# Designing a minibinder against a YbhB/YbcL family protein

The target was a bacterial YbhB/YbcL family Raf kinase inhibitor-like protein.

Target sequence: MQTIPIEHRHTDVGGKNQSPPLQWTDPPGPTKTFALVCVDPDAPGGDFVHWVVYNLPAETRRLDGGLSREPTLANGSSQGKNDFDQIGYDGPAPPPGKPHHYIFRLYALDTKLNLPAEATREQLEKAMQGHIVGQAELVGVYEHKE

Starting minibinder: MSAREKLLEFMKENGISPYFLKYLEYLGVPPEELTDKEEILKLYELFMKGDYEKIEEIIKKKKQ

All structures and binding changes described here were predicted by computer, not measured.

Design 1. K12Y/Y23E was predicted to bind far more weakly than its parent, the starting design. The binder's Tyr23, on helix 2, had rested against the target's Pro44 and Gly45, while Lys12 on helix 1 had no lasting contact. The variant could not be placed reliably on the target. Exchanging an aromatic ring for a carboxylate beside a proline plausibly removed useful packing, although the effects of the two substitutions could not be separated.

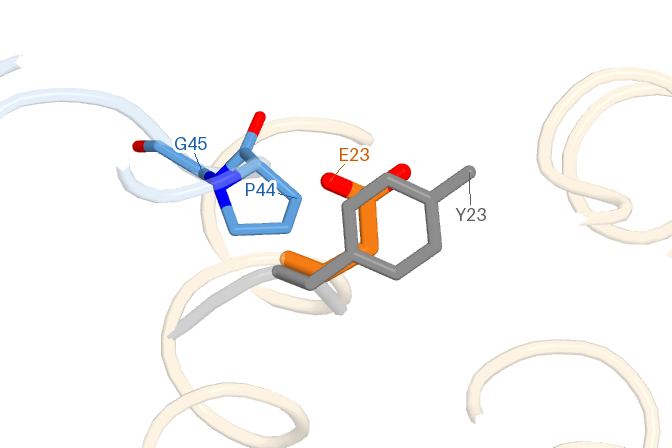
Y23E beside target Pro44 and Gly45, with the old side chain in gray, the new one in orange and the target's residues in blue. The close-ups each come from a single predicted structure, whose polar contacts are dashed; the text goes by what most predictions agree on, which may be fewer bonds.

Design 2. Predicted affinity was higher with P18M/Y26K, which became the parent. On binder helix 2, Pro18 had touched the target's Phe48 and Phe84, whereas Met18 lay against Phe84 alone. Lys26 kept the contact that Tyr26 had made with target Gly45 and added hydrogen bonds to the backbone of target Gly46 and Asp47. The binder's Lys22 also gained a salt bridge to target Asp85. A flexible amine suits a loop with exposed carbonyls, and methionine suits aromatic neighbors, so either substitution may have contributed.

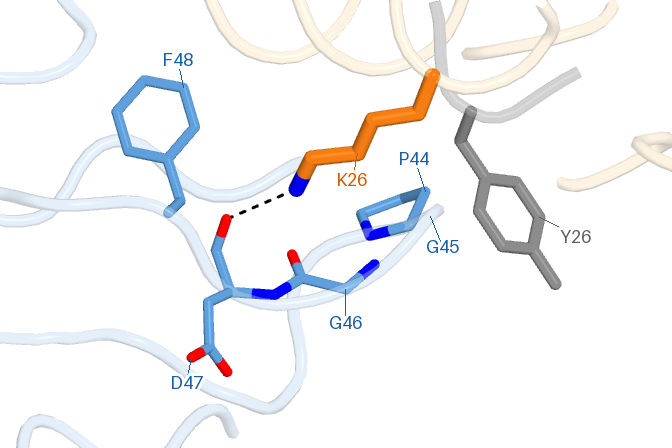
Y26K with the target loop from Pro44 to Phe48.

Design 3. Y19F was predicted to impair binding severely. In the parent, the binder's Tyr19 reached from helix 2 to hydrogen-bond with the target's Asp40, His50 and Tyr102, and it nestled among target Ala43, Phe48, Ala93, Pro94 and Pro95. With phenylalanine there, no trustworthy complex emerged. Since this substitution removed only the hydroxyl, the pocket appeared to need a polar tip as well as a ring.

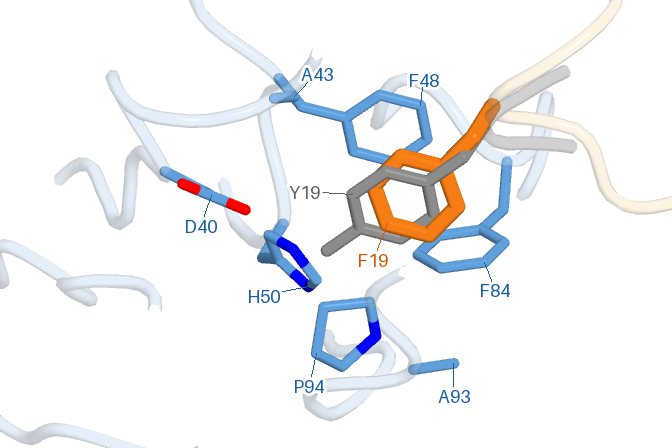
Y19F among target residues including Asp40, Phe48, His50 and Pro94.

Design 4. L8E/K22E was expected to hurt binding badly. The binder's Lys22, on helix 2, had lain against target Phe48 and formed salt bridges with target Asp83 and Asp85, while Leu8 on helix 1 had no stable contact. The variant's position on the target was uncertain. Repulsion between Glu22 and those aspartates was a likely cause, though L8E may have added to the damage.

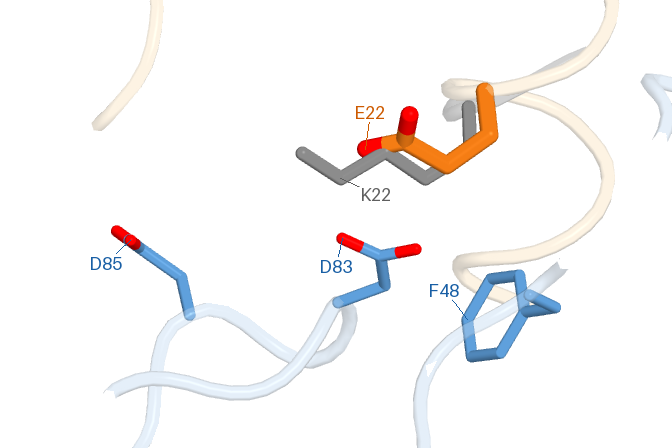
K22E near target Phe48, Asp83 and Asp85.

Design 5. The L24V variant was predicted to bind more tightly and was carried forward. Neither leucine nor valine at this helix 2 position engaged the target, but nearby contacts shifted. The binder's Met18 picked up target Phe48, its Tyr19 picked up target Phe84, and its Tyr23 regained target Gly45. Meanwhile, Tyr19 lost its hydrogen bonds to target Asp40 and Tyr102, and binder Lys22 lost its salt bridge to target Asp85. The smaller side chain may have let the helix settle differently, with better packing outweighing the lost polar contacts.

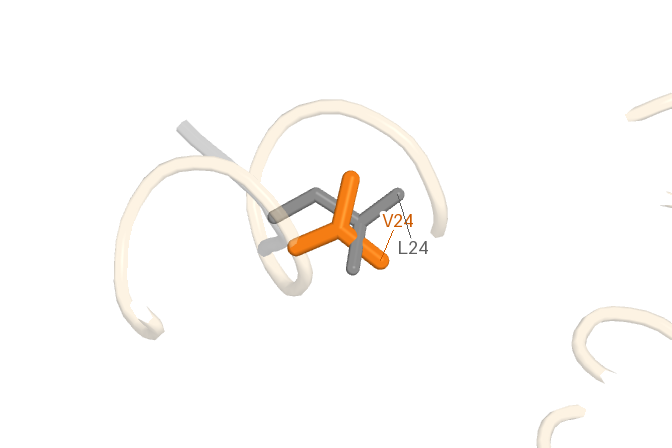
L24V, with no target residue close enough to draw.

Design 6. P30K/Y44S was predicted to improve binding, and both substitutions joined the parent. Binder position 30 lay in a loop and position 44 in helix 3, and neither held a contact with the target before or after. Elsewhere, the binder's Lys22 gained a hydrogen bond to the backbone of target Asp47, and its Met48 came to rest on target Pro95. The benefit was presumably indirect and could not be assigned to either substitution alone.

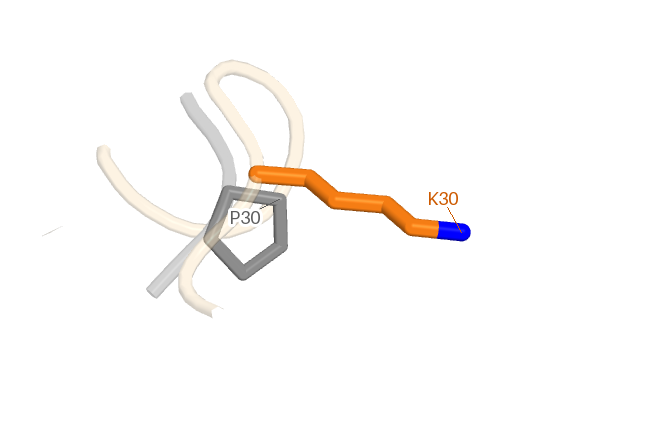
P30K, with no target residue near enough to appear.

Design 7. E9A left predicted affinity about the same, so the parent stayed. This position on binder helix 1 had no persistent contact as glutamate or alanine, suggesting that its charge mattered little to the interface.

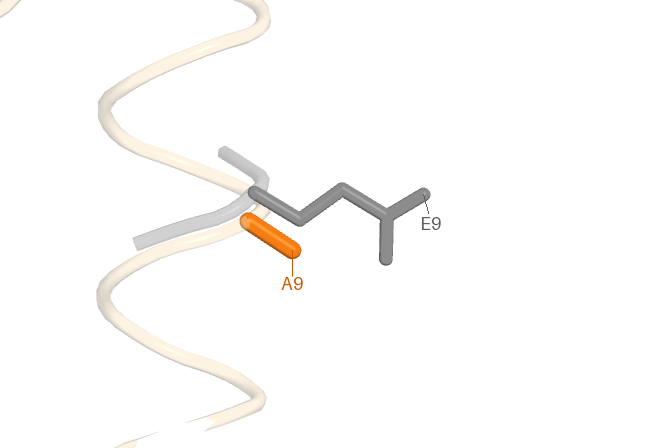
E9A, with no target residue in drawing range.

Design 8. M1R was expected neither to help nor to hurt, and it was not kept. The binder's first residue sat in a loop, where methionine had no regular partner on the target and arginine found none either.

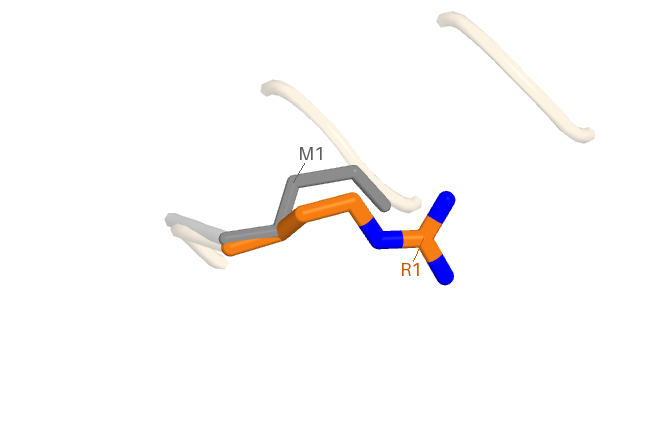
M1R, without any nearby target residue to show.

Design 9. Predicted affinity was far lower with Y19D. In this parent, the binder's Tyr19 was surrounded by the target's Ala43, Phe48, Phe84, Ala93, Pro94 and Pro95, and it hydrogen-bonded to target His50 and the Ala93 backbone. The aspartate variant had no dependable bound arrangement. Aspartate can accept hydrogen bonds, but it was probably too short to reach the same partners, and its charge would be costly to bury among such nonpolar neighbors.

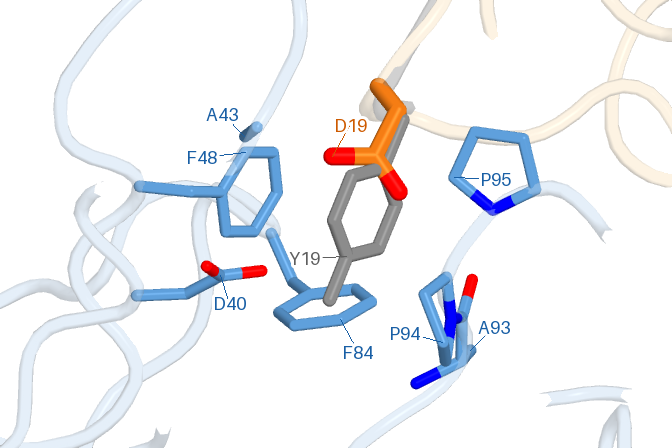
Y19D among target residues including Asp40, Phe48, Phe84 and Pro95.

Design 10. I40V/E45R was predicted to bind about as tightly as the parent, which was retained. Both positions lay on binder helix 3, and neither the old nor the new side chains engaged the target. Even a charge reversal seemed to be tolerated away from the interface.

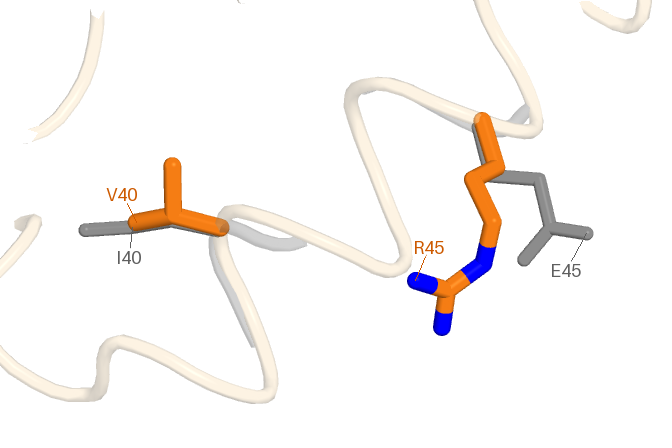
I40V and E45R, with no target residue close enough to include.

Design 11. With I40V/K62L, predicted affinity was essentially unchanged, and neither substitution was adopted. Trimming a side chain on binder helix 3 and removing a charge from helix 4 neither made nor broke a target contact at those positions.

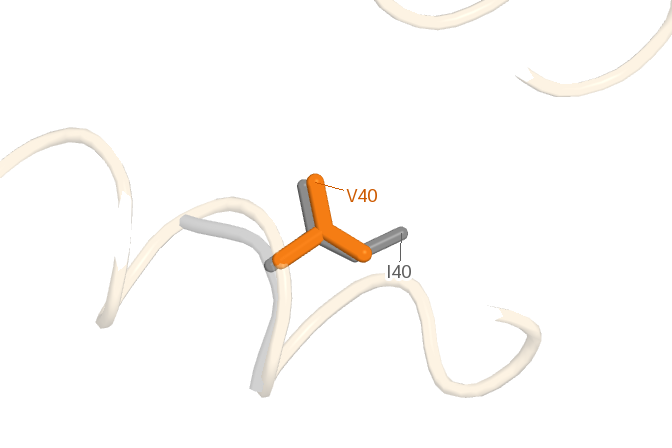
I40V, with no target residue near enough to draw.

Design 12. Y23T/K26W was predicted to bind much more weakly. The binder's Tyr23 had covered target Pro44 and Gly45, and Thr23 replaced that packing with a hydrogen bond to the Gly45 backbone. Binder Lys26, which by now only leaned on target Gly45, gave way to a tryptophan that did the same. As in design 1, losing the ring over the proline was a plausible cause, with the new hydrogen bond apparently unable to compensate. The bulk of Trp26 or the loss of the lysine's charge could also have mattered.

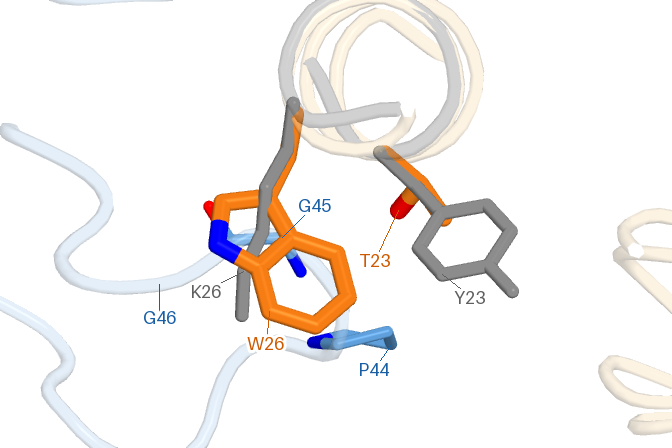
Y23T and K26W beside target Pro44, Gly45 and Gly46.

Design 13. M1R/K63L was expected to make little difference to binding, and the parent stood. The substitutions sat at opposite ends of the binder chain, in the opening loop and helix 4, without sustained target contact in either version.

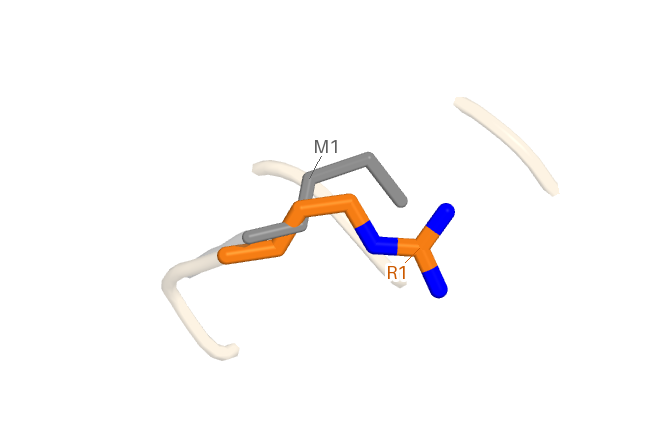
M1R, with the target too distant to be drawn.

Design 14. M1R/L43M was predicted neither to improve nor to impair binding appreciably, and it was set aside. The binder's Arg1 again found no partner. On its helix 3, methionine replaced a similarly sized nonpolar leucine, and neither side chain engaged the target.

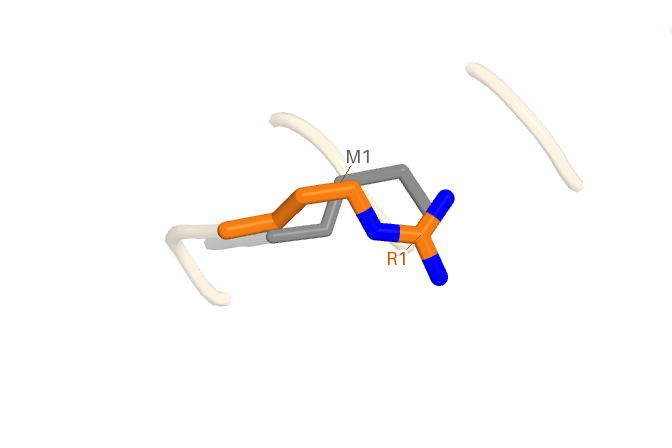
M1R, with no target residue close enough to be shown.

Design 15. Predicted affinity stayed about level with D36N/I40V, leaving the parent in place. Neutralizing Asp36 in a binder loop created no target contact, and binder position 40 remained outside the interface. I40V had now appeared with three different partners without a clear effect.

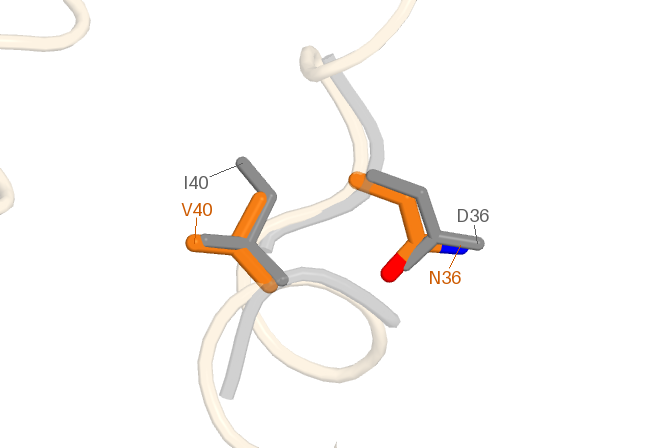
D36N and I40V, with no target residue within drawing distance.

Design 16. K22L/F47M was predicted to impair binding greatly. The binder's Lys22 had lain against target Gly45, Phe48 and Asp83, with a salt bridge to Asp83 and a hydrogen bond to the target's Asp47 backbone. Leu22 still touched Phe48 and Asp83 but could make neither polar interaction. On binder helix 3, Phe47 had spanned target Pro44 and Pro95, whereas Met47 reached only Pro95. Binder Tyr19 also lost contact with target Phe84. The missing amine and the missing ring were both credible causes.

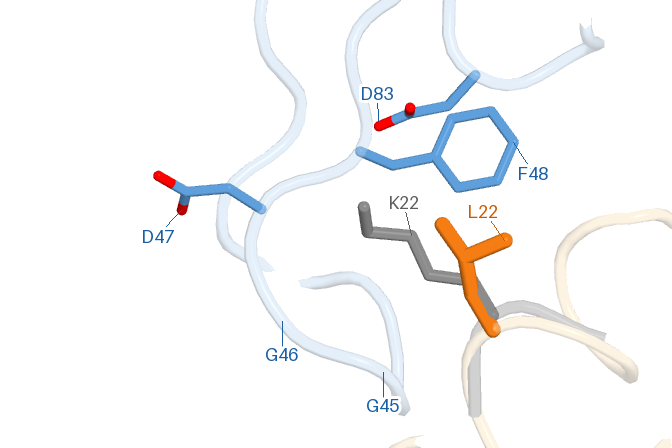
K22L with target Gly45, Gly46, Asp47, Phe48 and Asp83.

Design 17. K22E/Y23E was expected to hurt binding severely. It removed the binder lysine that paired with target Asp83 along with the binder ring that covered target Pro44 and Gly45, and no reliable complex was predicted. Adjacent glutamates were probably a poor match for this acidic part of the target. The result agreed with designs 1 and 4, although neither substitution had been tested alone.

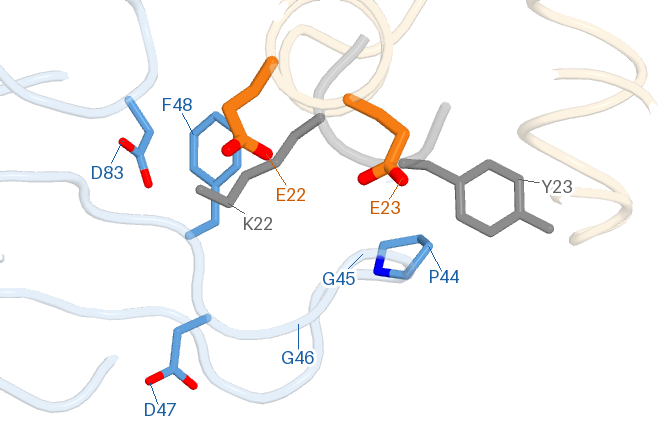
K22E and Y23E with target Asp83 and the target loop from Pro44 to Phe48.

Design 18. Predicted affinity was lower with M18A/Y52K. The binder's Ala18 still touched target Phe48 and Phe84, as Met18 had, though with less side chain to offer. On binder helix 4, Tyr52 had rested on target Pro44, and Lys52 did not keep that contact. The binder's Leu8 gained a contact with target Asp85, while its Tyr19 lost target Phe84. Reduced nonpolar packing at either substituted position could explain the decline.

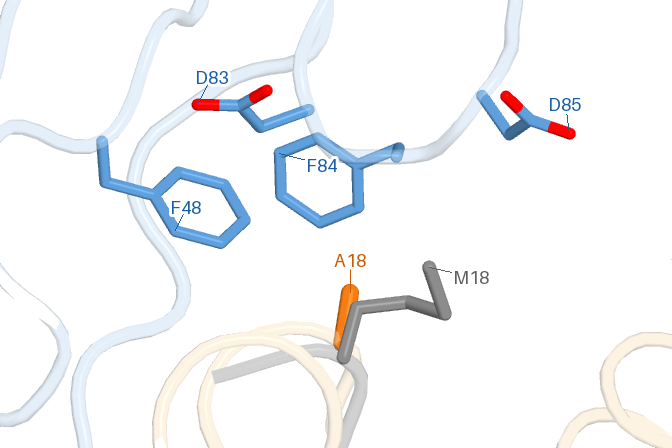
M18A near target Phe48, Asp83, Phe84 and Asp85.

Design 19. The Y19V variant was predicted to bind far more weakly. The binder's Val19 touched only target Phe48, giving up the tyrosine's hydrogen bonds and the rest of its pocket. The losses spread along helix 2: binder Met18 parted from target Phe48, and binder Lys22 from target Gly45 and the Asp47 backbone. Together with Y19F and Y19D, this suggested that the site needed tyrosine's combination of reach, ring and hydroxyl, which may also have held its neighbors in place.

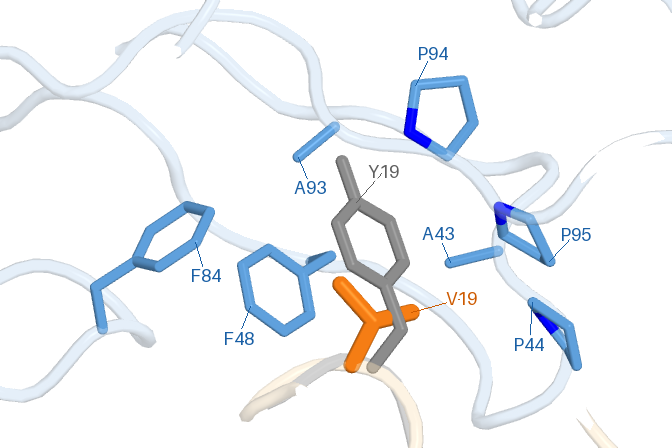
Y19V among target residues including Ala43, Phe48, Phe84 and Pro94.

The best overall was design 6, which carried P18M/L24V/Y26K/P30K/Y44S. It was predicted to bind much more tightly than the starting minibinder, and its interface was modelled with confidence.

Final sequence: MSAREKLLEFMKENGISMYFLKYVEKLGVKPEELTDKEEILKLSELFMKGDYEKIEEIIKKKKQ

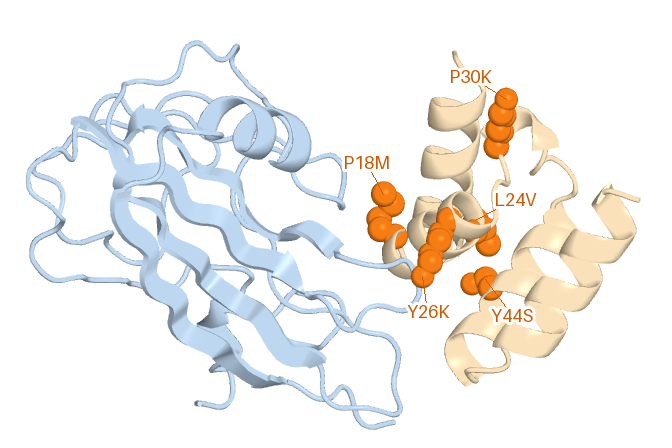
The whole final complex, with the target in pale blue, the binder in pale orange and the side chains that differ from the start as orange spheres.

Against this target, the predictions favored an interface built around binder helix 2, with tyrosine at position 19. Its ring filled the pocket formed by target Ala43, Phe48, Phe84 and Ala93 through Pro95, and it hydrogen-bonded to target His50 and the Ala93 backbone. This was the clearest preference, because each replacement was tested alone and each sharply lowered predicted affinity.

The other interface preferences came from paired substitutions and were less certain. The predictions favored lysine at binder position 22, facing target Asp83, and an aromatic ring at position 23, over target Pro44 and Gly45. They also favored methionine at position 18, against the target's phenylalanines, together with lysine at position 26, beside target Gly45. The binder's Phe47, Met48 and Tyr52 supplied large, mostly nonpolar side chains to cover target Pro44, Pro95 and Pro96. Its Arg4 formed a salt bridge with target Asp85 in the final model but was never varied.

Outside the interface, most substitutions made little predicted difference, though L24V and the P30K/Y44S pair were expected to help, probably indirectly. The predictions argued against replacing the binder's Tyr19, putting acidic side chains at its positions 22 and 23, or giving up the aromatic rings that covered the target's prolines.